Nanobody substitutions at the helix and strand of a fungal Sm domain

A site built from a helix and a neighboring strand poses two chemical problems. A helix uses most of its backbone hydrogen bonds internally, so a binder must recognize it largely through the fit of side chains. An exposed strand offers backbone groups, but a partner must line up with them closely enough to replace the water they give up. The target here, an Sm domain-containing protein from Dothideomycetes, presented both surfaces to a nanobody.

Target sequence: MSNERAVGYLTQLIGKTLRITVTDNRMFEGQMKCTDRDRNVILALTHEYRPPSEEAIKKAIAESGSSSVTLPHSSRFMGLVVVPGEHITKIELEDRSLNQPPVL

Starting nanobody sequence: EVQLVESGGGVVQPGGSLRLSCAASGFTFSDSAMYWYRQAAGIERELIASINSLGYTFYVDSVKGRFTISRDNSENTMYLQMNSLRAEDTGLYYCARLRGSGSRWTVIRFGENLYWGQGTLVTVSS

Predicted complex (target, then binder):
Amino acid sequence: MSNERAVGYLTQLIGKTLRITVTDNRMFEGQMKCTDRDRNVILALTHEYRPPSEEAIKKAIAESGSSSVTLPHSSRFMGLVVVPGEHITKIELEDRSLNQPPVL
Amino acid sequence: EVQLVESGGGVVQPGGSLRLSCAASGFTFSDSAMYWYRQAAGIERELIASINSLGYTFYVDSVKGRFTISRDNSENTMYLQMNSLRAEDTGLYYCARLRGSGSRWTVIRFGENLYWGQGTLVTVSS
Repeated sequence: MSNERAVGYLTQLIGKTLRITVTDNRMFEGQMKCTDRDRNVILALTHEYRPPSEEAIKKAIAESGSSSVTLPHSSRFMGLVVVPGEHITKIELEDRSLNQPPVL
Repeated sequence: EVQLVESGGGVVQPGGSLRLSCAASGFTFSDSAMYWYRQAAGIERELIASINSLGYTFYVDSVKGRFTISRDNSENTMYLQMNSLRAEDTGLYYCARLRGSGSRWTVIRFGENLYWGQGTLVTVSS
């Protein structure tokens, strides 16, 4: 897919809340403000979520006695974030108009 | 159910004009981003123009200055005014809207996860 087509698609998400996953598995959740020709995305009011470390997972497994566990992502508020387009692996859109039937 | 119905296609000479319409139902049109795609024979559908609920528009370079996208939220209708048509504009024209996942978050896959209309044929030939 060309950058021109991707930018055209992303521009229409301005004003929406996005979750953007990047190559190191971090996720950024914030309000879409703009994009550029390199498909960089600027998010406002952004929280960064990080997956748990391998050490944290191993410790939780040892303490639980189970072969697997579920751990929450750690999070922090970042404010305004530029997400480089080349590192984006997934974009999720929060859009109630896409999923909700008409009221009444 | 979501329905998108394109109309306004036809046969026109090079340099001519056509106005396409996309009548929408089954969703809150005024809150939705809407897309025009076209498909020439033997080629994948390609995005050519889009408009969001805030009125932001986008055009690919090949149509910029010749095509104008617009919407009328009171009529649940999107339009594409096509001027200065060229032979390479020949193809099926589709309107499209993002398909939701049924949950709060929908994975965006460019060119996928869309509701499509049936298409309206535009033929530019002498």

All structures and binding effects described here were computed, and none was tested by experiment. Residues are numbered sequentially along each chain, without an antibody numbering scheme.

In the starting model, the nanobody's CDR1 and CDR2 loops and part of its framework met the target helix around R5, G8, Y9 and Q12. The long CDR3 loop ran beside the target strand from K90 to E94 and also reached the helix. Each variant made one substitution in the reference, meaning the best design up to that point, and was judged against it.

Variant 1. L98Y replaced a CDR3 leucine that lay against target Y9 and the target's own L98. The result was a predicted loss, and the starting design remained the reference. The variant could not be placed reliably on the target, so its contacts were unknown. Tyrosine is longer and more rigid than leucine and ends in a polar hydroxyl, which may have suited this nonpolar space poorly.

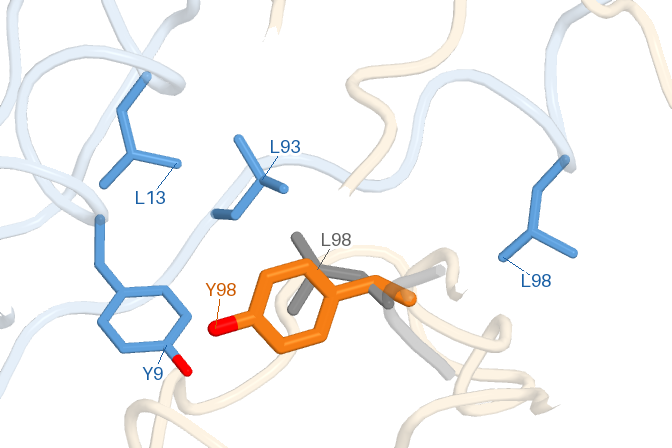
Binder L98Y is shown with target Y9, L13, L93 and L98, with the old side chain in gray, the new one in orange and target residues in blue. In every panel, a dashed line is a polar contact in that particular model; the description keeps to bonds found in a majority of the models.

Variant 2. G102Y put an aromatic ring on a CDR3 glycine whose backbone formed a hydrogen bond with target N99. A large predicted loss followed, and glycine was kept. No trustworthy arrangement of the complex emerged. Glycine permits backbone angles that other residues resist, so tyrosine may have distorted the turn or simply lacked room.

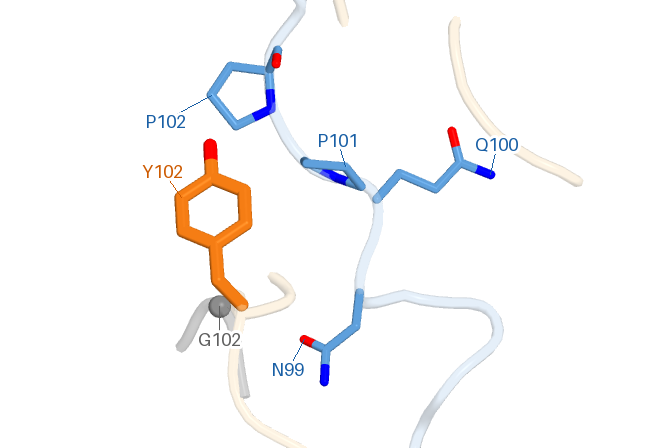
Binder G102Y is shown with target N99, Q100, P101 and P102.

Variant 3. V107I added a carbon to a CDR3 valine resting against target K90 and E92. Predicted binding was essentially unchanged, and the substitution was not carried forward. Isoleucine touched the same residues, while elsewhere the salt bridge between binder E46 and target R5 disappeared. Both side chains branch near the backbone and favor strands, which probably made them interchangeable here.

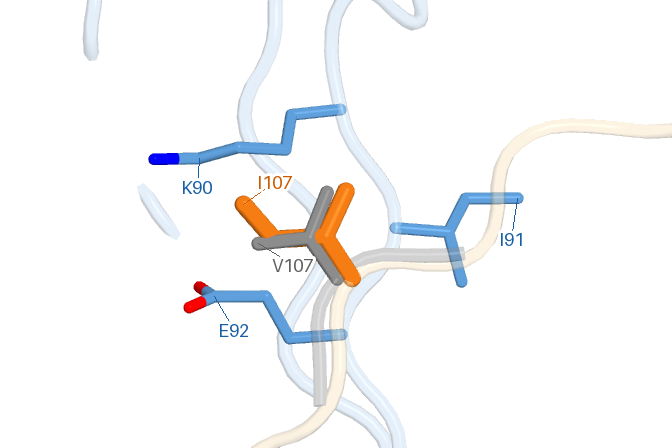
Binder V107I appears beside target K90, I91 and E92.

Variant 4. L114R introduced a positive charge at a CDR3 leucine that only grazed target Y9. It brought a large predicted loss and was dropped. The model gave no dependable binding geometry. Arginine is costly to shield from water without an acidic partner, so the position may have needed a nonpolar side chain despite its light contact with the target.

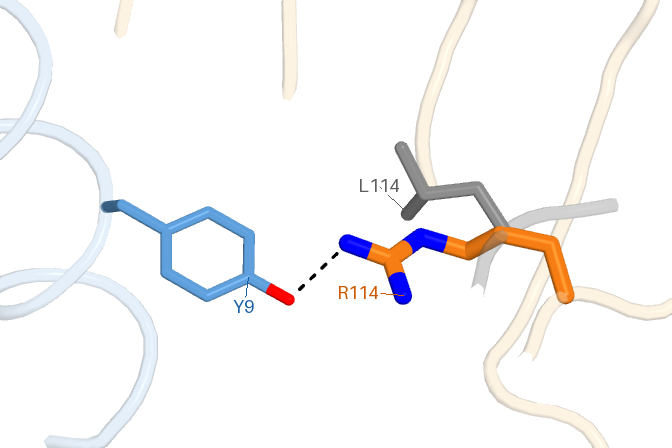
Binder L114R is shown with target Y9.

Variant 5. D31N removed the charge from a CDR1 aspartate on the fringe of target K16, D95 and S97. The prediction was about level with the reference, which stayed in place. Asparagine still brushed target K16 and S97, though no longer D95, and binder L98 lost its contact with target Y9. The charge at this peripheral position seemed to matter little.

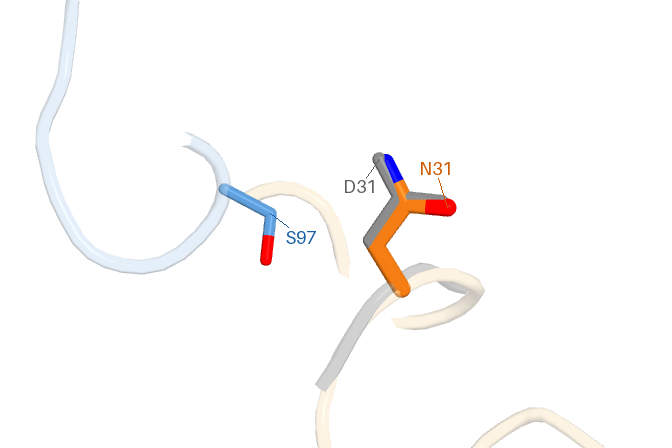
Binder D31N appears with target S97.

Variant 6. F58N exchanged a CDR2 phenylalanine, which covered target E4 and G8, for a small amide. This produced a predicted loss, so phenylalanine stayed. The variant's placement was too uncertain to assign contacts. Because glycine has no side chain, target G8 left a shallow patch on the helix, and a flat ring probably covered it better than a polar group could.

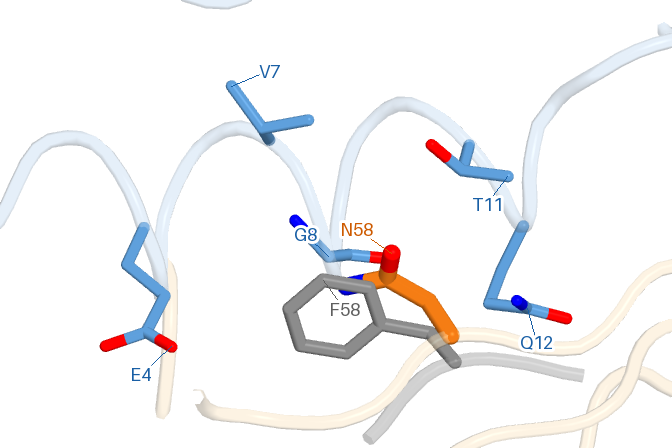
Binder F58N is shown with target E4, V7, G8, T11 and Q12.

Variant 7. Y35R changed a CDR1 tyrosine that sat against target Y9 and Q12. The predicted loss was large, and the reference was retained. Modeling did not settle on a credible complex. Arginine has ample reach, but it probably could not reproduce the ring's broad contact, and it brought a charge to a pair of uncharged target residues.

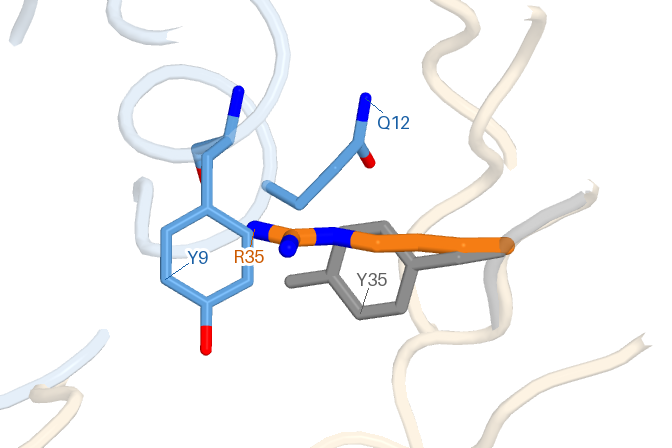
Binder Y35R is laid onto the earlier design's pose, with target Y9 and Q12.

Variant 8. L98I moved the branch point of the CDR3 leucine that contacted target Y9 and target L98. This gave a predicted gain, and the variant became the reference. Isoleucine kept only the contact with target Y9. Elsewhere, binder Y35 gained a hydrogen bond to the backbone of that tyrosine, binder L114 closed against it, and the backbones of binder R104 and target D95 paired. Binder R97 gave up its hydrogen bond to target S97 and its contact with target L98. Since the two side chains are isomers, the benefit probably came from shape, which may have let the surrounding loops settle more snugly.

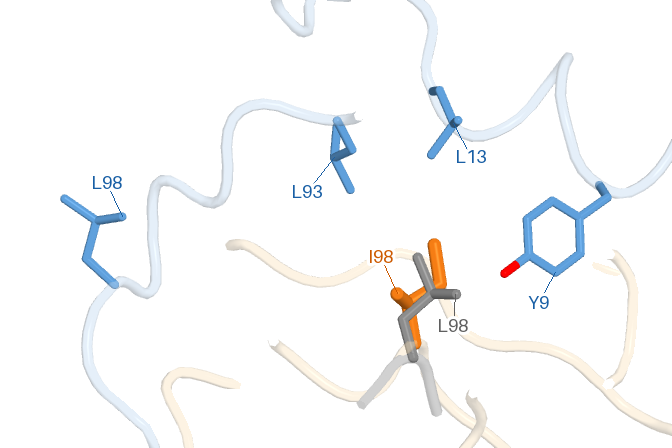
Binder L98I is shown with target Y9, L13, L93 and L98.

Variant 9. F58Q, made with I98 now in place, put glutamine where the CDR2 ring lay over target E4 and G8. It was set aside after a large predicted loss. No reliable contacts could be read from the model. Glutamine reaches farther than asparagine, yet neither amide stood in for phenylalanine, suggesting that this patch of helix called for a broad nonpolar surface.

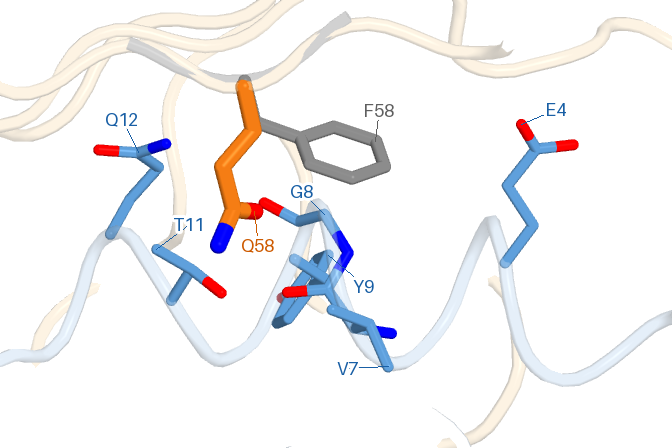
Binder F58Q is overlaid on the earlier design's pose, with target residues including E4, G8 and Q12.

Variant 10. I98M placed an unbranched side chain at the CDR3 isoleucine touching target Y9. The outcome was a large predicted loss, and isoleucine was retained. How this variant would sit on the target remained unresolved. Methionine is also nonpolar, so hydrophobicity alone seemed insufficient. Taken with the tyrosine and leucine results, this pointed to a preference for a compact side chain, ideally branched next to the backbone.

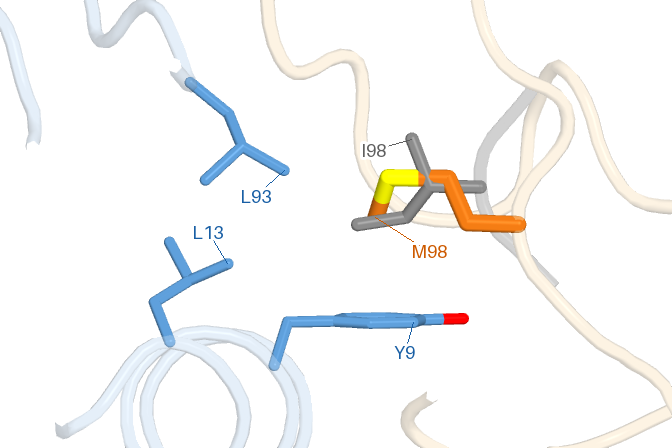
Binder I98M appears with target Y9, L13 and L93.

Variant 11. R99G removed a CDR3 side chain that had no consistent contact with the target. A predicted loss resulted, leaving the reference as it was. Glycine made no lasting contact either, but the surrounding interface shifted. Binder I98 reached target L93, while binder R104 lost a salt bridge with target E29, and binder I108 and L114 drew away from target L13 and Y9, respectively. A more flexible backbone may have loosened the loop that positioned these residues.

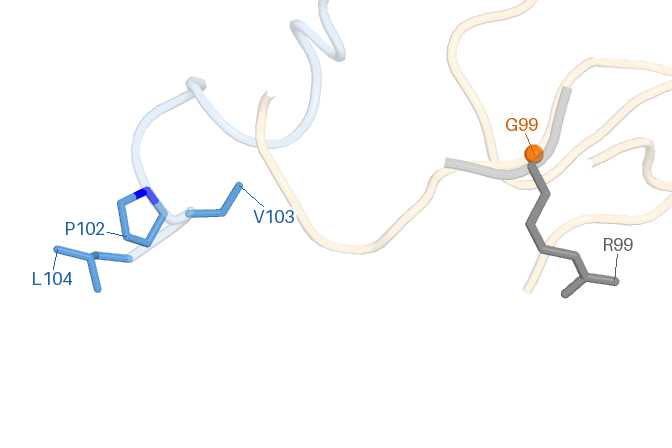
Binder R99G is shown with target P102, V103 and L104.

Variant 12. T106K altered a CDR3 threonine whose backbone was hydrogen bonded to that of target L93. The variant showed a large predicted loss and went no further. Its binding mode could not be established. Lysine has the same backbone groups, but threonine's branched side chain favors an extended strand. The substitution may therefore have weakened the pairing indirectly, or placed a charge too near the target leucine.

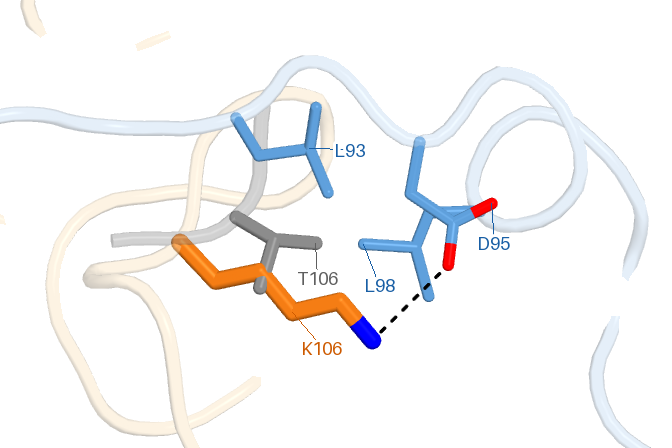
Binder T106K appears with target L93, D95 and L98.

Variant 13. Y56E put an acid in place of the CDR2 tyrosine that leaned on target I14. Tyrosine was kept, as the substitution caused a large predicted loss. The modeled complex was too uncertain to interpret. An isoleucine side chain offers a carboxylate neither a hydrogen bond nor an opposite charge, so glutamate probably sacrificed a nonpolar contact without replacing it.

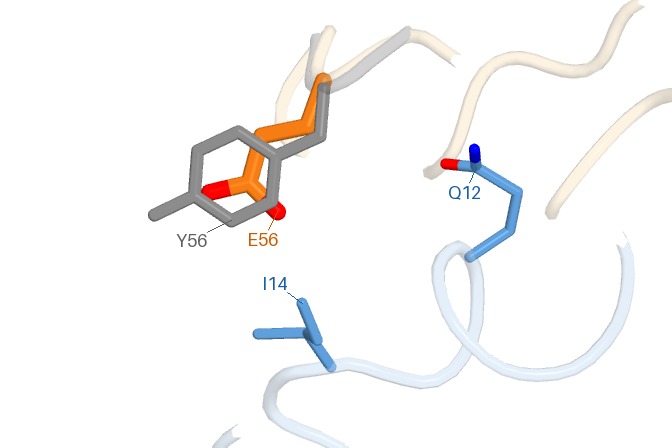
Binder Y56E is laid onto the earlier design's pose, with target Q12 and I14.

Variant 14. W105L shrank a CDR3 tryptophan that spread across the target sheet, touching T17, L18, R19, E29, E92, L93 and E94. A large predicted loss kept it out of the reference. The model found no convincing placement for the variant. Several of those target residues are charged, but their side chains have nonpolar stems on which an indole ring can lie. Leucine was probably too small to span them.

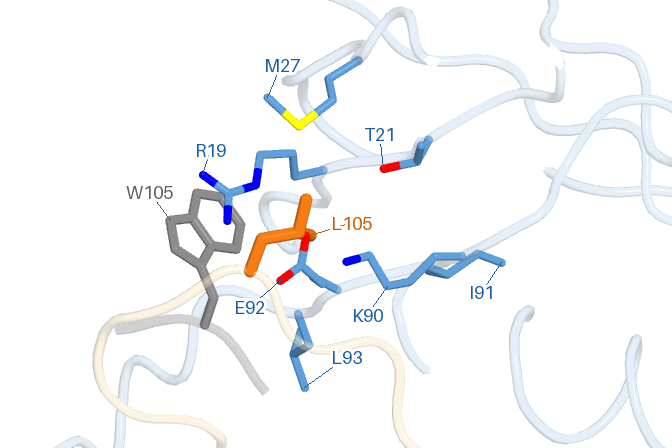
Binder W105L is overlaid on the earlier design's pose, with target residues including R19, E92 and L93.

Variant 15. G100L added a side chain to a CDR3 glycine that made only glancing contact with target D95. The result was a predicted gain, and L100 joined I98 in the reference. Leucine rested against target D95, while binder L54 gained contact with target I14 and binder I98 with target L93. Leucine cannot complement an aspartate's charge, so the benefit more likely came from added contact surface or a less mobile loop.

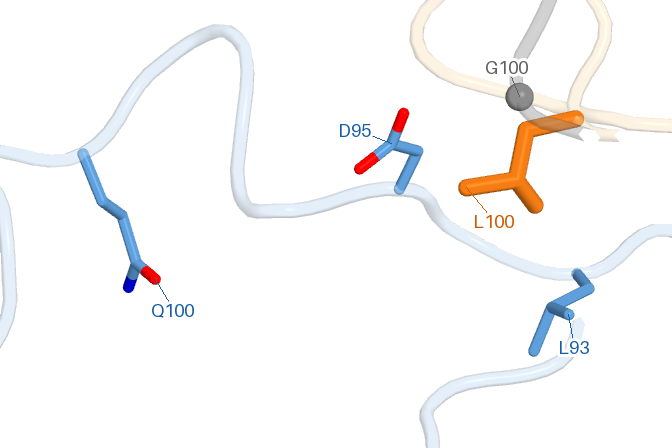
Binder G100L is shown with target L93, D95 and Q100.

Variant 16. L114M replaced the CDR3 leucine that by then lay against target Y9. A predicted gain made this the reference, carrying I98, L100 and M114. Methionine maintained the contact, and framework L47 of the binder also reached target Y9, although binder I98 no longer touched target L93. A flexible, sulfur-containing chain often fits well against an aromatic ring, and it may have done so here without the charge that arginine had brought.

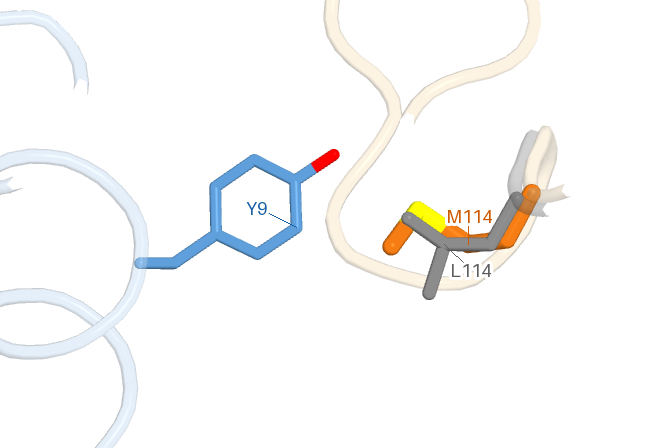
Binder L114M appears beside target Y9.

Variant 17. M114F set an aromatic ring where that methionine met target Y9. This led to a predicted loss, and methionine stayed. Phenylalanine still touched the tyrosine, but binder L47 and L54 lost their respective contacts with target Y9 and I14, and binder N52 lost its hydrogen bond to the backbone of target Q12. The rigid ring may have preserved its own contact while pushing other parts of the nanobody away from the helix.

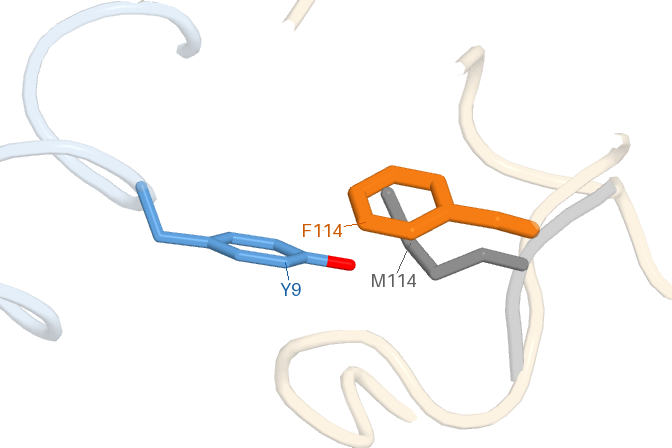
Binder M114F is shown with target Y9.

Variant 18. A33N enlarged a CDR1 alanine tucked against target Q12. The predicted loss was large, and alanine was retained. Asparagine kept the contact and added a hydrogen bond to the backbone of target Q12, while binder Y37 and S53 formed hydrogen bonds with target Y9 and K16, respectively. However, binder Y35, S50 and N52 lost their respective bonds to the backbone of target Y9, G8 and Q12. The larger side chain probably displaced an established network, and the new bonds apparently did not make up for it.

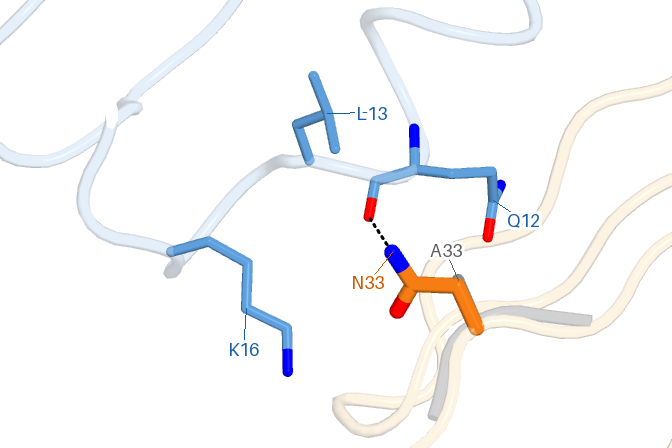
Binder A33N appears with target Q12, L13 and K16.

The best design overall was variant 16, which combined L98I, G100L and L114M, all in CDR3. It showed a large predicted gain over the start, and its interface was modeled with confidence.

Final nanobody sequence: EVQLVESGGGVVQPGGSLRLSCAASGFTFSDSAMYWYRQAAGIERELIASINSLGYTFYVDSVKGRFTISRDNSENTMYLQMNSLRAEDTGLYYCARIRLSGSRWTVIRFGENMYWGQGTLVTVSS

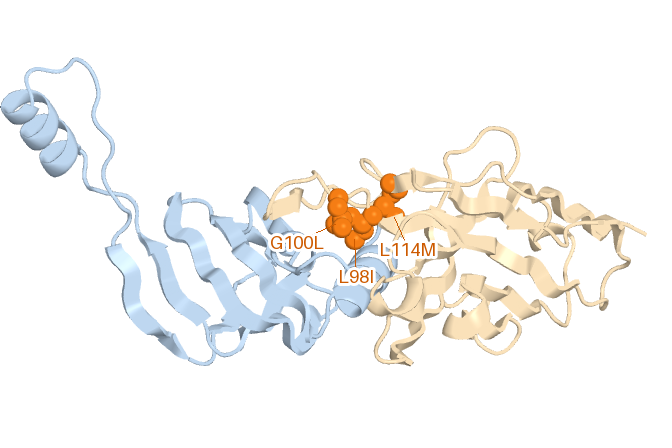
The whole final complex is shown with the target in pale blue, the binder in pale orange and the side chains from L98I, G100L and L114M as orange spheres.

At the helix, the predictions favored a close, largely nonpolar enclosure of target Y9, formed by binder Y35, L47, I98, I108, F110 and M114. Position 98 did best with compact, branched isoleucine, and position 114 with flexible methionine. Aromatic residues at binder positions 35, 56 and 58 were preferred to the charged or amide replacements tried. A small residue at binder position 33 appeared to leave room for the hydrogen bonds from Y35, S50 and N52 to the target helix.

Along the strand, the predictions favored backbone pairing through binder R104, T106 and I108, with a broad tryptophan at 105, strand-forming side chains at 106 and 107, and leucine at 100 against target D95. They argued against new charges at binder positions 35, 56, 106 and 114, extra bulk at 33 and 102, longer side chains at 98, a rigid ring at 114 and glycine at 99. Added contacts were most useful for predicted binding when the existing hydrogen bonds to the helix and strand stayed intact.